# Mutations in a minibinder against a bacterial pyridoxamine 5'-phosphate oxidase domain protein

The target was a bacterial protein containing a pyridoxamine 5'-phosphate oxidase N-terminal domain. Its site consisted largely of loops, with contributions from helices and strands.

Target sequence: MATWGEFARVAPVLAAEGRRLFYQYGVGLGFLATVRADGGPRLHPMCPVIDEGGLYAFIVPSPKRDDLRRDGRYAMHAFTPEQVDDEFYVTGRARVVTDSVRRAALKAAYHAPVPDDHELFEFEIQQCMLAKYERRGQWPPAYTKWADGASS

Starting minibinder, 86 residues: SLSEEEFKEVVEEIVDEMPQKDAREMVRRFLRHFGDEYGLDISADEILSENDSPREALVDLLMRAYRNNPDSQKAILAFLLSYFWQ

Co-folded model of the target and the binder:
């Protein structure tokens, strides 16, 4: 698995397009899929934050946080654009970030208050996909896929 | 899109769900991150002093942002709703 920073170094165009789609409304917006205790899916809107090093989110005490603490597997899809049909998603594993310096820096950069009981998660990347439409409504799009360690 | 009156009602309804301390911080953060984008010349202290409460200041600020860029309803709502989507 790769951090977002490692991903962006090896696939800079793909990472830039993914960042643009996550931030298309001025703040990071996405849908997060997690794995429930019974193995079923959970889907929830959420607000990722991307810095040079990583893809993160502050997560309130919640069922989705309990899911990630138990089983870090996730998928995250950008909100659908209004003006284009482009899609971007990532899959991988999430981890709790306990480094207080990193937490403070991300909290300062975040667009909303972060209460103390919100945990910072880093989302490591195993796979991602970009679907880019030349014109709205013109299927099929151009697909770009990436996987960490694709030769394995 | 919503009329200005409808948009203000939606913004007021969402802001009313925030504690005053969080609305105050949202005023400061909106100006820090988006003030230049929306051509907002007012400081956080100024708009907070012009209003009876931080909630009212946040509504006032976001309505000024909307009036400066009427195509921005979705971005302003995304900013507000993201407070609840953590």
């Amino acid at each position: 698995m790769a951090t977002w920073g490692e991903f962006a170094r090896v696939a800079p165009v793909l990472a830039a397009e993914g960042r643009r789609l996550f931030y298309q409304y001025g703040v990071g917006l996405g849908f997060l899929a997690t794995v429930r205790a019974d193995g079923g899916p959970r889907l929830h809107p959420m607000c990722p934050v991307i810095d040079e090093g990583g893809l993160y989110a502050f997560i309130v005490p919640s069922p989705k946080r309990d899911d990630l603490r138990r089983d870090g597997r996730y998928a995250m899809h950008a909100f659908t654009p209004e003006q284009v049909d482009d899609e971007f998603y990532v899959t991988g594993r999430a981890r709790v970030v306990t480094d207080s310096v990193r937490r403070a820096a991300l909290k300062a950069a975040y667009h909303a208050p972060v209460p103390d009981d919100h945990e910072l998660f880093e989302f490591e990347i195993q796979q991602c996909m970009l679907a880019k439409y030349e014109r709205r409504g013109q299927w099929p799009p151009a697909y770009t896929k990436w996987a960490d360690g694709a030769s394995s | 899109s919503l009329s200005e009156e409808e948009f203000k009602e939606v913004v007021e309804e969402i802001v009313d769900e925030m504690p005053q301390k969080d609305a105050r911080e949202m005023v400061r953060r909106f100006l820090r991150h988006f003030g230049d984008e929306y051509g907002l010349d007012i400081s956080a202290d100024e708009i907070l002093s012009e209003n009876d409460s931080p909630r009212e200041a946040l509504v006032d600020l976001l309505m000024r942002a909307y009036r400066n860029n009427p195509d921005s309803q979705k971005a302003i709502l995304a900013f507000l709703l993201s407070y609840f989507w953590q």

The binder faced the target with helix 2, helix 5 and its C-terminal tail. All structures and effects were computed predictions, not measurements. Each step mutated the working design, meaning the best design up to that point, and mutations were carried forward only where stated.

## Helices 2 and 5 around target His111

Step 1 combined p.His33Asn, p.Phe34Leu and p.Phe79Leu. Binder His33 had rested against target Ala109 and His111, binder Phe34 against target Gly26 and Val27, and binder Phe79 against target His111. The variant was a poorer predicted binder. Asn33 hydrogen-bonded to the target backbone at Ala109 and Tyr110, and Leu79 met target Val27 and His111, but Leu34 made no lasting contact. Lost aromatic packing was a plausible cause, though no single mutation could be blamed.

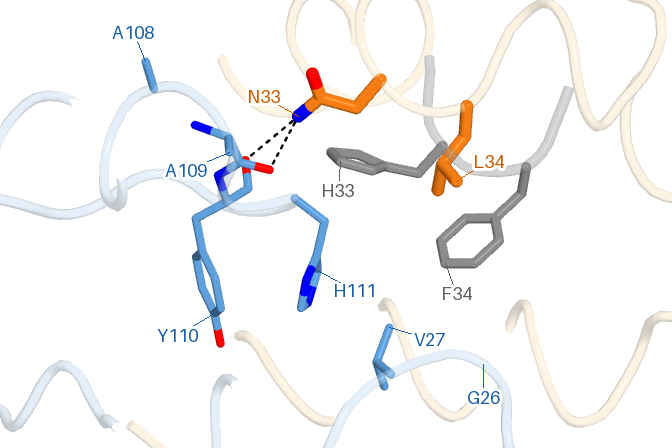
Mutations p.His33Asn and p.Phe34Leu are shown near target Gly26, Val27 and Ala108 to His111, with old side chains gray, new ones orange and target residues blue. Dashes in these pictures mark polar contacts in a single prediction; a bond that most other predictions lack is treated as absent in the text.

Step 2 introduced p.Phe79Trp, enlarging the helix 5 ring that lay against target His111. Predicted affinity was lower. The tryptophan touched target Val27 and His111, while binder His33 and Ser82 stopped packing against that histidine, suggesting that the indole crowded its neighbours.

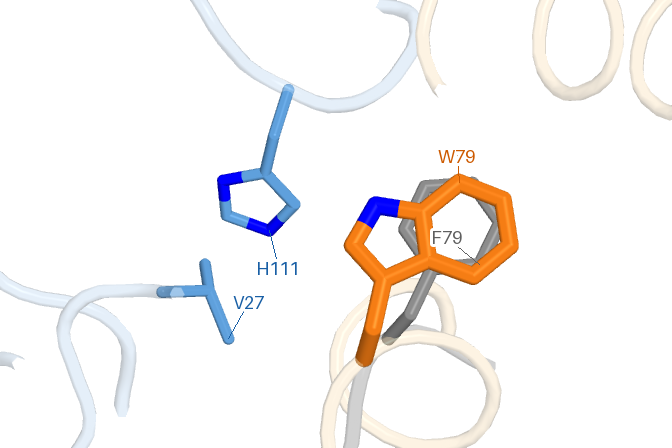
Mutation p.Phe79Trp is shown beside target Val27 and His111.

Step 3 made p.Asp22Glu, p.Ala75Gly and p.Ser82Ile. In the binder, Asp22 had contacted target Pro113, Ala75 had grazed target Tyr25, and Ser82 had hydrogen-bonded to target His111. The variant was expected to be a much weaker binder. It could not be placed reliably on the target, so its contacts were unknown. A branched side chain may have fitted badly in the serine's place, although this was not isolated.

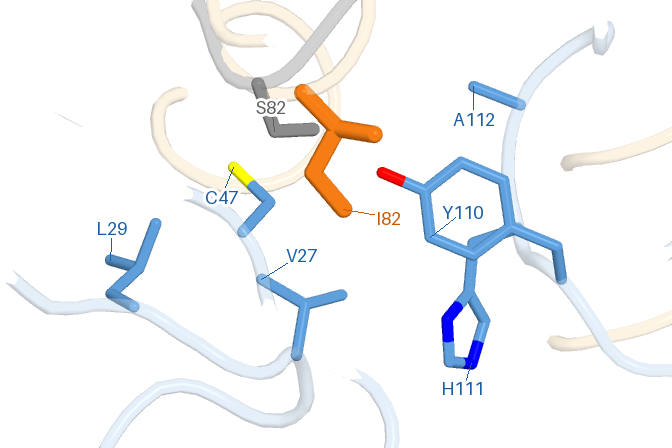
Mutation p.Ser82Ile is shown among target Val27, Leu29, Cys47 and Tyr110 to Ala112.

Step 4, p.Arg29Lys, replaced a helix 2 arginine that hydrogen-bonded to the backbone of target Lys107 and Tyr110 and lay along target His111 and Ala112. The result was a better predicted binder and became the working design. Lysine preserved those interactions, and binder Phe34 gained contact with target His111. The compact amine may have suited the backbone carbonyls better than the broad guanidinium, but the contacts differed too little to settle this.

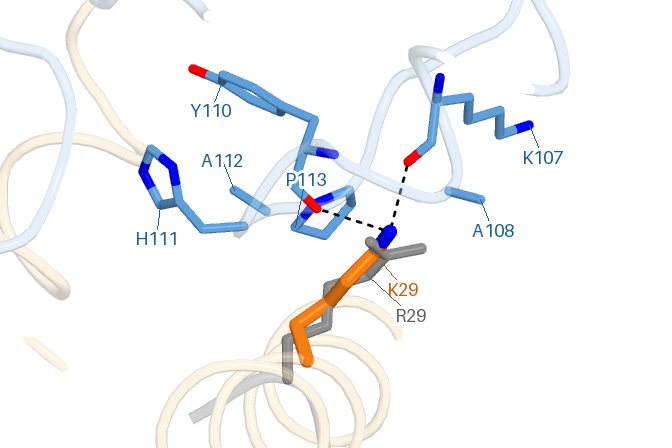
Mutation p.Arg29Lys is shown with target Lys107, Ala108 and Tyr110 to Pro113.

In step 5, p.His33Glu removed an imidazole that now hydrogen-bonded to the backbone of target Ala108 and Tyr110 and leaned on target Ala109 to His111. The mutation was expected to hurt. Glutamate only brushed the target, and binder Phe34 lost its contact with target His111, although binder Lys29, Ser82 and Trp85 gained interactions. A carboxylate cannot donate hydrogen bonds to backbone carbonyls, which probably made it a poor match here.

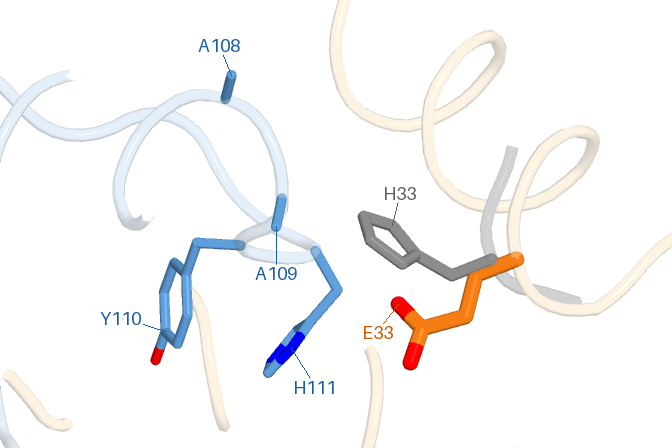
Mutation p.His33Glu is shown against target Ala108 to His111.

## Helix 5 and its surroundings near target Val27 and Leu29

Step 6 joined p.Phe30Asn, p.Phe79Leu and p.Trp85Phe. Binder Phe30 had no persistent target contact, binder Phe79 touched target His111, and binder Trp85 lay against Leu29, Pro45 and Phe79 of the target. Predicted affinity was lower. Leu79 and Phe85 retained those partners and Asn30 skimmed target His111, but binder His33 lost its hydrogen bond to target Tyr110. Removing the rings at binder positions 30 and 79 may have loosened the surrounding packing.

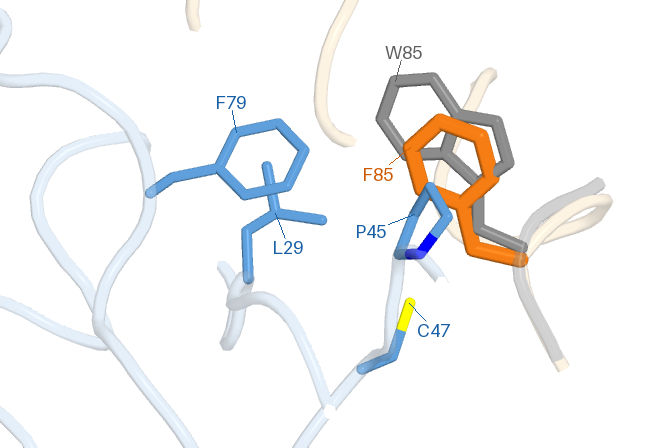
Mutation p.Trp85Phe is shown with target Leu29, Pro45, Cys47 and Phe79.

Step 7, p.Ala78Gly, removed a helix 5 methyl group that touched target Tyr25. This gave a poorer predicted binder. Glycine made only glancing contact with target Val27 and Leu29. Its flexibility, which tends to destabilize helices, may have mattered as much as the missing methyl.

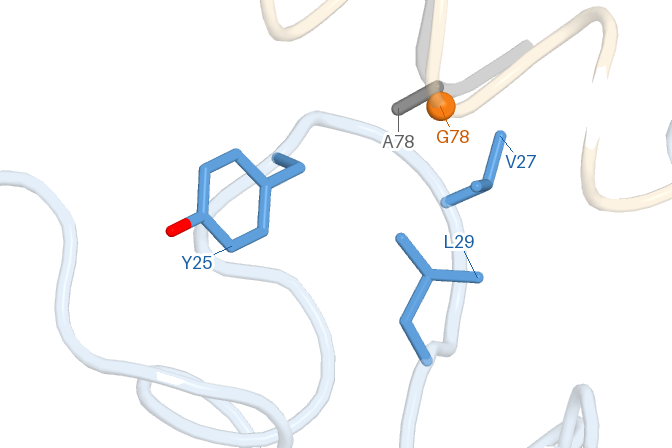
Mutation p.Ala78Gly is shown near target Tyr25, Val27 and Leu29.

Step 8 combined p.Ser49Ala and p.Asp71Asn, at positions without regular target contact, with p.Trp85Phe, where the indole met target Leu29, Pro45 and Phe79. Predicted affinity was essentially unchanged, and the mutations were not kept. Phe85 reached the same partners plus target Met46 and Cys47. A smaller aromatic ring thus seemed adequate, pointing to the other mutations as the likelier problem in step 6.

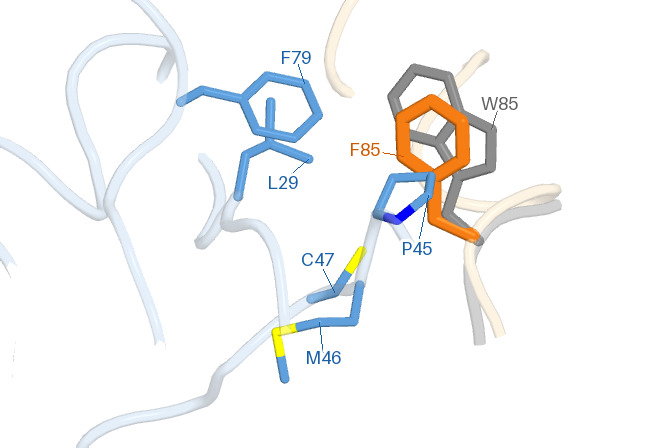
Mutation p.Trp85Phe is shown among target Leu29, Pro45 to Cys47 and Phe79.

Step 9 applied p.Ser82Arg to the serine that packed against and hydrogen-bonded to target His111. Predicted affinity was far lower. No dependable arrangement of the complex emerged. The likeliest reading was that this position had too little room for a long, charged side chain.

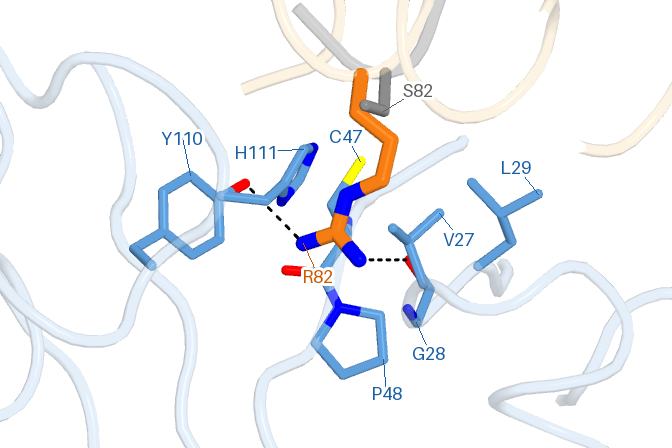
Mutation p.Ser82Arg is shown with target Val27 to Leu29, Cys47, Pro48, Tyr110 and His111.

Step 10 comprised p.Glu25Val, p.Phe34Val and p.Phe79Asn. Binder Glu25 had touched target Pro113, both phenylalanines had met target His111, and Phe34 had also covered target Gly26 and Val27. The variant was expected to be a weaker binder. Val25 still reached the proline, but Val34 lost steady contact, Asn79 met only target Val27, and the salt bridge from binder Lys74 to target Glu82 disappeared. As in step 1, smaller side chains apparently could not replace the rings.

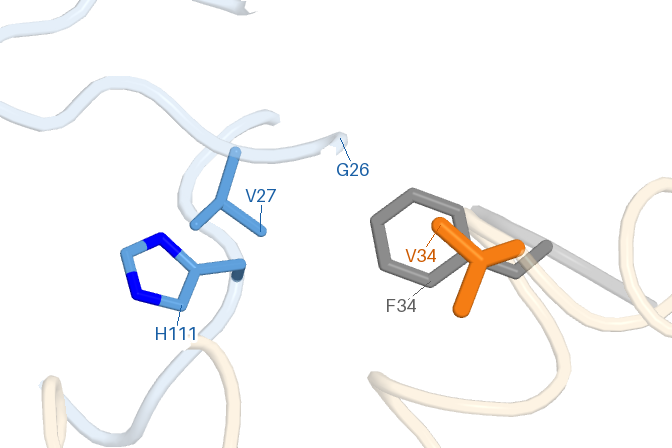
Mutation p.Phe34Val is shown beside target Gly26, Val27 and His111.

## The C-terminal end, facing target Tyr110 to His118

Step 11 introduced p.Arg32Met, p.Phe79His and p.Gln86Glu. Binder Arg32 had grazed target Ala108, and binder Phe79 had contacted target His111. The terminal Gln86 had used its backbone to hydrogen-bond with target Val60 and Lys64 while resting on target Tyr110 and His118. The variant was a far poorer predicted binder. Glu86 lacked those hydrogen bonds, Met32 had no stable partner, and binder residues 34, 79 and 82 no longer packed against target His111. Losses at the tail and around that histidine could both have contributed.

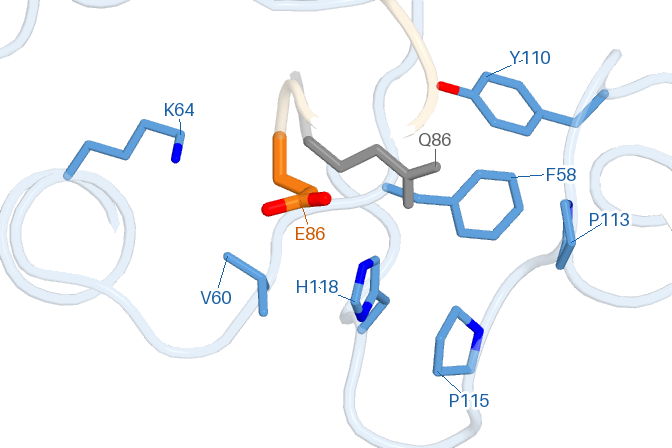
Mutation p.Gln86Glu is shown with target residues including Val60, Lys64, Tyr110 and His118.

Step 12, p.Gln86Trp, changed only that glutamine, the partner of target Val60, Lys64, Tyr110 and His118. It was expected neither to help nor to hurt appreciably and was not retained. Tryptophan spread across target Phe58, Val60, Tyr110, Val114, Pro115 and His118, but the backbone bond to Val60 was lost, as was the contact of binder Tyr83 with target Pro113. The gains and losses may have cancelled.

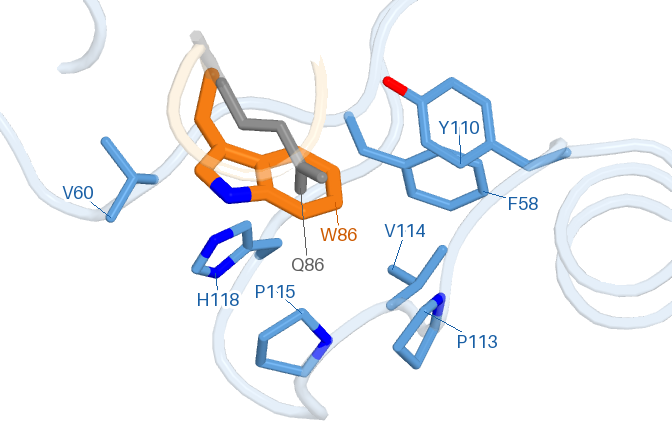
Mutation p.Gln86Trp is shown among target Phe58, Val60, Tyr110, Pro113 to Pro115 and His118.

Step 13 combined p.Arg32Phe, p.Tyr66His and p.Tyr83Phe. Binder Arg32 had lightly touched target Ala108, binder Tyr66 had no consistent target contact, and binder Tyr83 had rested on target Pro113. Predicted affinity was higher, and all three mutations joined Lys29 in the working design. Of the new residues, only Phe83 steadily engaged the target, at Ala112 and Pro113. Binder Ser82 exchanged its hydrogen bond to target His111 for a backbone bond to target Tyr110, and binder Lys29 gained one to the backbone of target Ala108. Losing the hydroxyl may have suited the nonpolar alanine and proline, but the gain could not be assigned to one mutation.

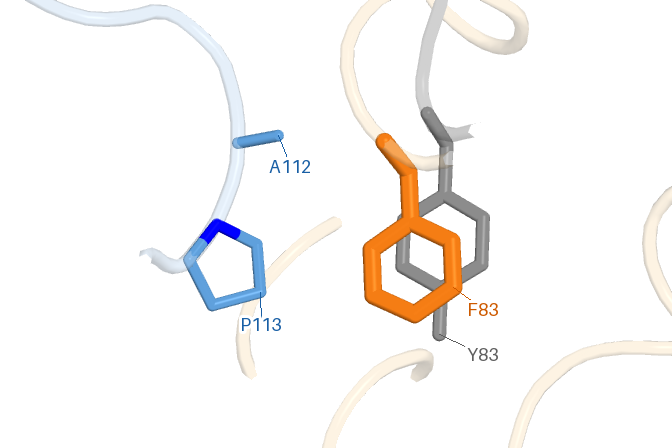
Mutation p.Tyr83Phe is shown against target Ala112 and Pro113.

Step 14 made p.His33Ile, p.Ser82Trp and p.Gln86Glu. Binder His33 and Ser82 had both hydrogen-bonded to target Tyr110, and binder Gln86 to target Lys64, Pro113 and His118. Together the mutations were expected to hurt greatly. The binder's placement became uncertain. Bulk at position 82 was a plausible cause, given step 9, though lost hydrogen-bond donors at the other positions could also have mattered.

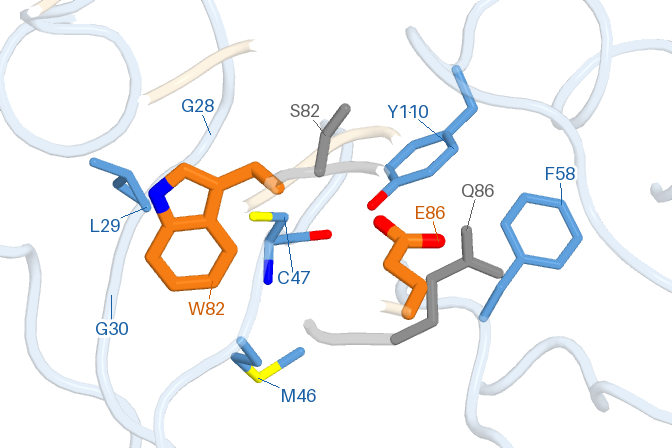
Mutations p.Gln86Glu and p.Ser82Trp are overlaid on the earlier design's pose near target Leu29, Cys47, Phe58 and Tyr110.

## Across the interface from target Tyr25 to Pro113

Step 15 brought together p.Lys74Arg, p.Ala78Ser and p.Ser82Asp. Binder Lys74 had contacted target Tyr25 and Glu82, binder Ala78 had skimmed target Tyr25, Val27 and Leu29, and binder Ser82 had sat against target Cys47 and Tyr110. Predicted affinity was much lower. The modelled complex was too uncertain to interpret. Burying a carboxylate at position 82 was one possible penalty.

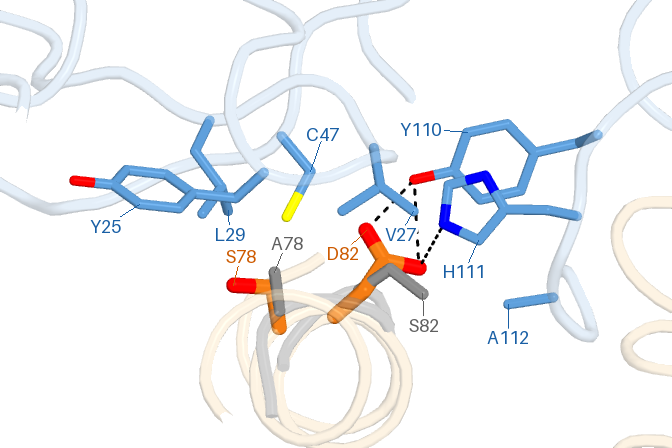
Mutations p.Ser82Asp and p.Ala78Ser are shown with target Tyr25, Val27, Leu29, Cys47 and Tyr110 to Ala112.

Step 16, p.Ala75Met, lengthened a side chain that only just reached target Tyr25. The variant was a comparable predicted binder, and alanine stayed. Methionine packed more fully against the tyrosine, so extra contact there apparently added little.

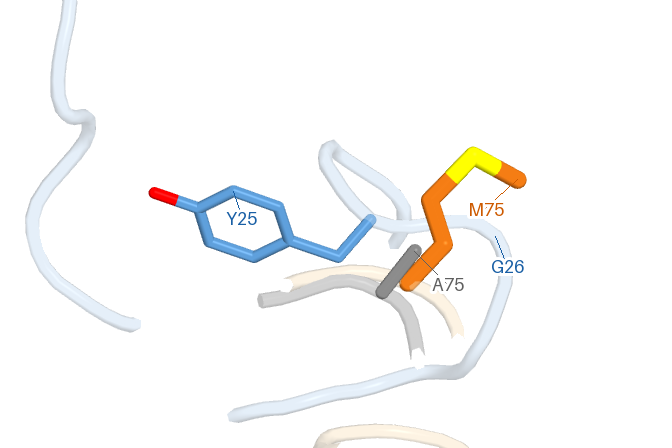
Mutation p.Ala75Met is shown beside target Tyr25 and Gly26.

Step 17 combined p.Glu25Tyr, p.Leu81Glu and p.Phe83Ile. Binder Glu25 had met target Pro113, binder Leu81 had brushed target Cys47, and binder Phe83 had covered target Ala112 and Pro113. The variant was expected to be a far weaker binder. Tyr25 touched both the alanine and the proline, Ile83 kept only the proline, and Glu81 had no steady partner. Binder Lys29, Phe34 and Ser82 lost packing contacts, although new hydrogen bonds appeared. The new charge or the lost ring may have disturbed the seating of helix 5.

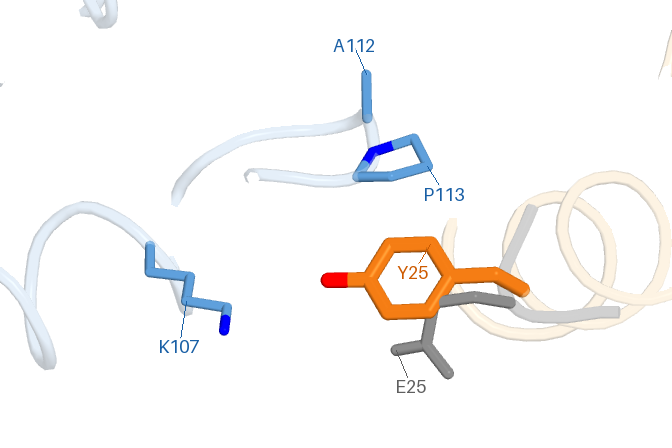
Mutation p.Glu25Tyr is shown near target Lys107, Ala112 and Pro113.

Step 18 applied p.Lys74Arg alone, where lysine lay against target Tyr25 and formed a salt bridge with target Glu82. Predicted affinity stayed about the same, and lysine was kept. Arginine reproduced these interactions, suggesting that either positive residue served and that the loss in step 15 arose from the accompanying mutations.

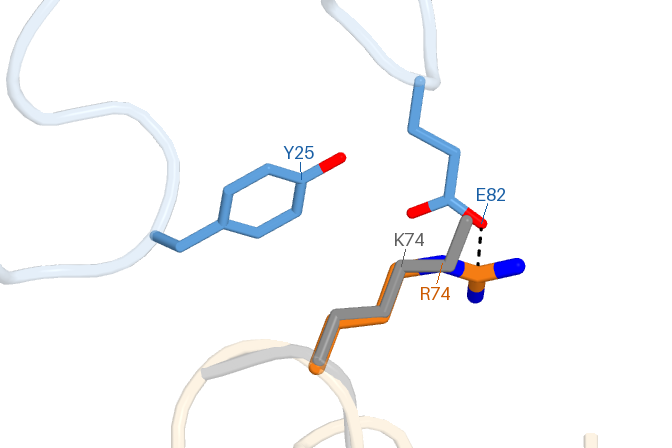
Mutation p.Lys74Arg is shown with target Tyr25 and Glu82.

Step 19 introduced p.Lys29Phe, p.Trp85Ile and p.Gln86Met. Binder Lys29 had hydrogen-bonded to the backbone of target Lys107, Ala108 and Tyr110, binder Trp85 had covered target Leu29 and Pro45 to Cys47, and binder Gln86 had bonded to target Lys64, Pro113 and His118. The result was a much poorer predicted binder. It had no well-defined position on the target. Removing the amine, indole and amide together probably cost several anchors, whose separate contributions were unresolved.

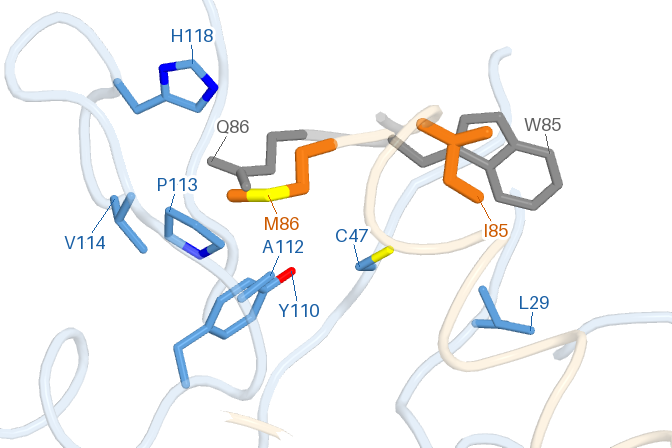
Mutations p.Gln86Met and p.Trp85Ile are shown with target residues including Leu29, Cys47, Tyr110, Pro113 and His118.

## The interface as a whole

The best design came from step 13 and carried p.Arg29Lys, p.Arg32Phe, p.Tyr66His and p.Tyr83Phe. It was a far better predicted binder than the starting design, and its interface was modelled with confidence.

Final sequence: SLSEEEFKEVVEEIVDEMPQKDAREMVRKFLFHFGDEYGLDISADEILSENDSPREALVDLLMRAHRNNPDSQKAILAFLLSFFWQ

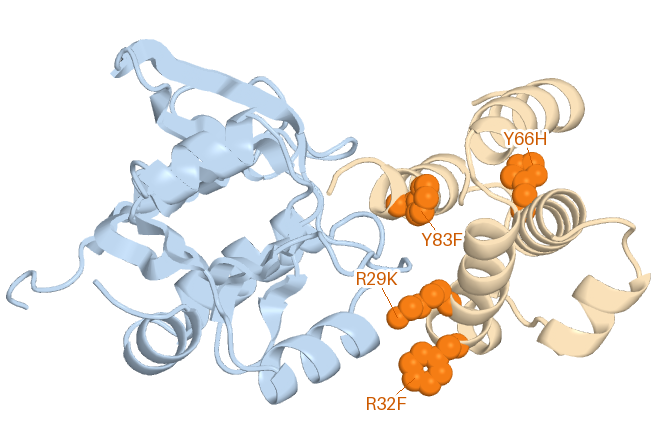
The final complex is shown with the target pale blue, the binder pale orange and side chains differing from the start as orange spheres.

The predictions favored hydrogen-bond donors facing the target backbone from Lys107 to Tyr110, with lysine preferred to arginine at binder position 29 and histidine to glutamate at 33. They also favored designs with phenylalanine at binder positions 34 and 79, around target His111, and at 83, against target Ala112 and Pro113. Small residues suited binder positions 78 and 82, where alanine and serine fared best. Every variant replacing that serine had far lower predicted affinity, although only arginine was tested alone.

Elsewhere in the binder, the predictions accepted lysine or arginine at 74 opposite target Glu82, tryptophan or phenylalanine at 85, and glutamine or tryptophan at 86. They disfavored glycine at 78, tryptophan at 79, and bulk or charge at 82, along with combinations that stripped the phenylalanine rings or placed glutamate at 81 or 86. Added contact from larger side chains at 75 or 86 was not enough to raise predicted affinity.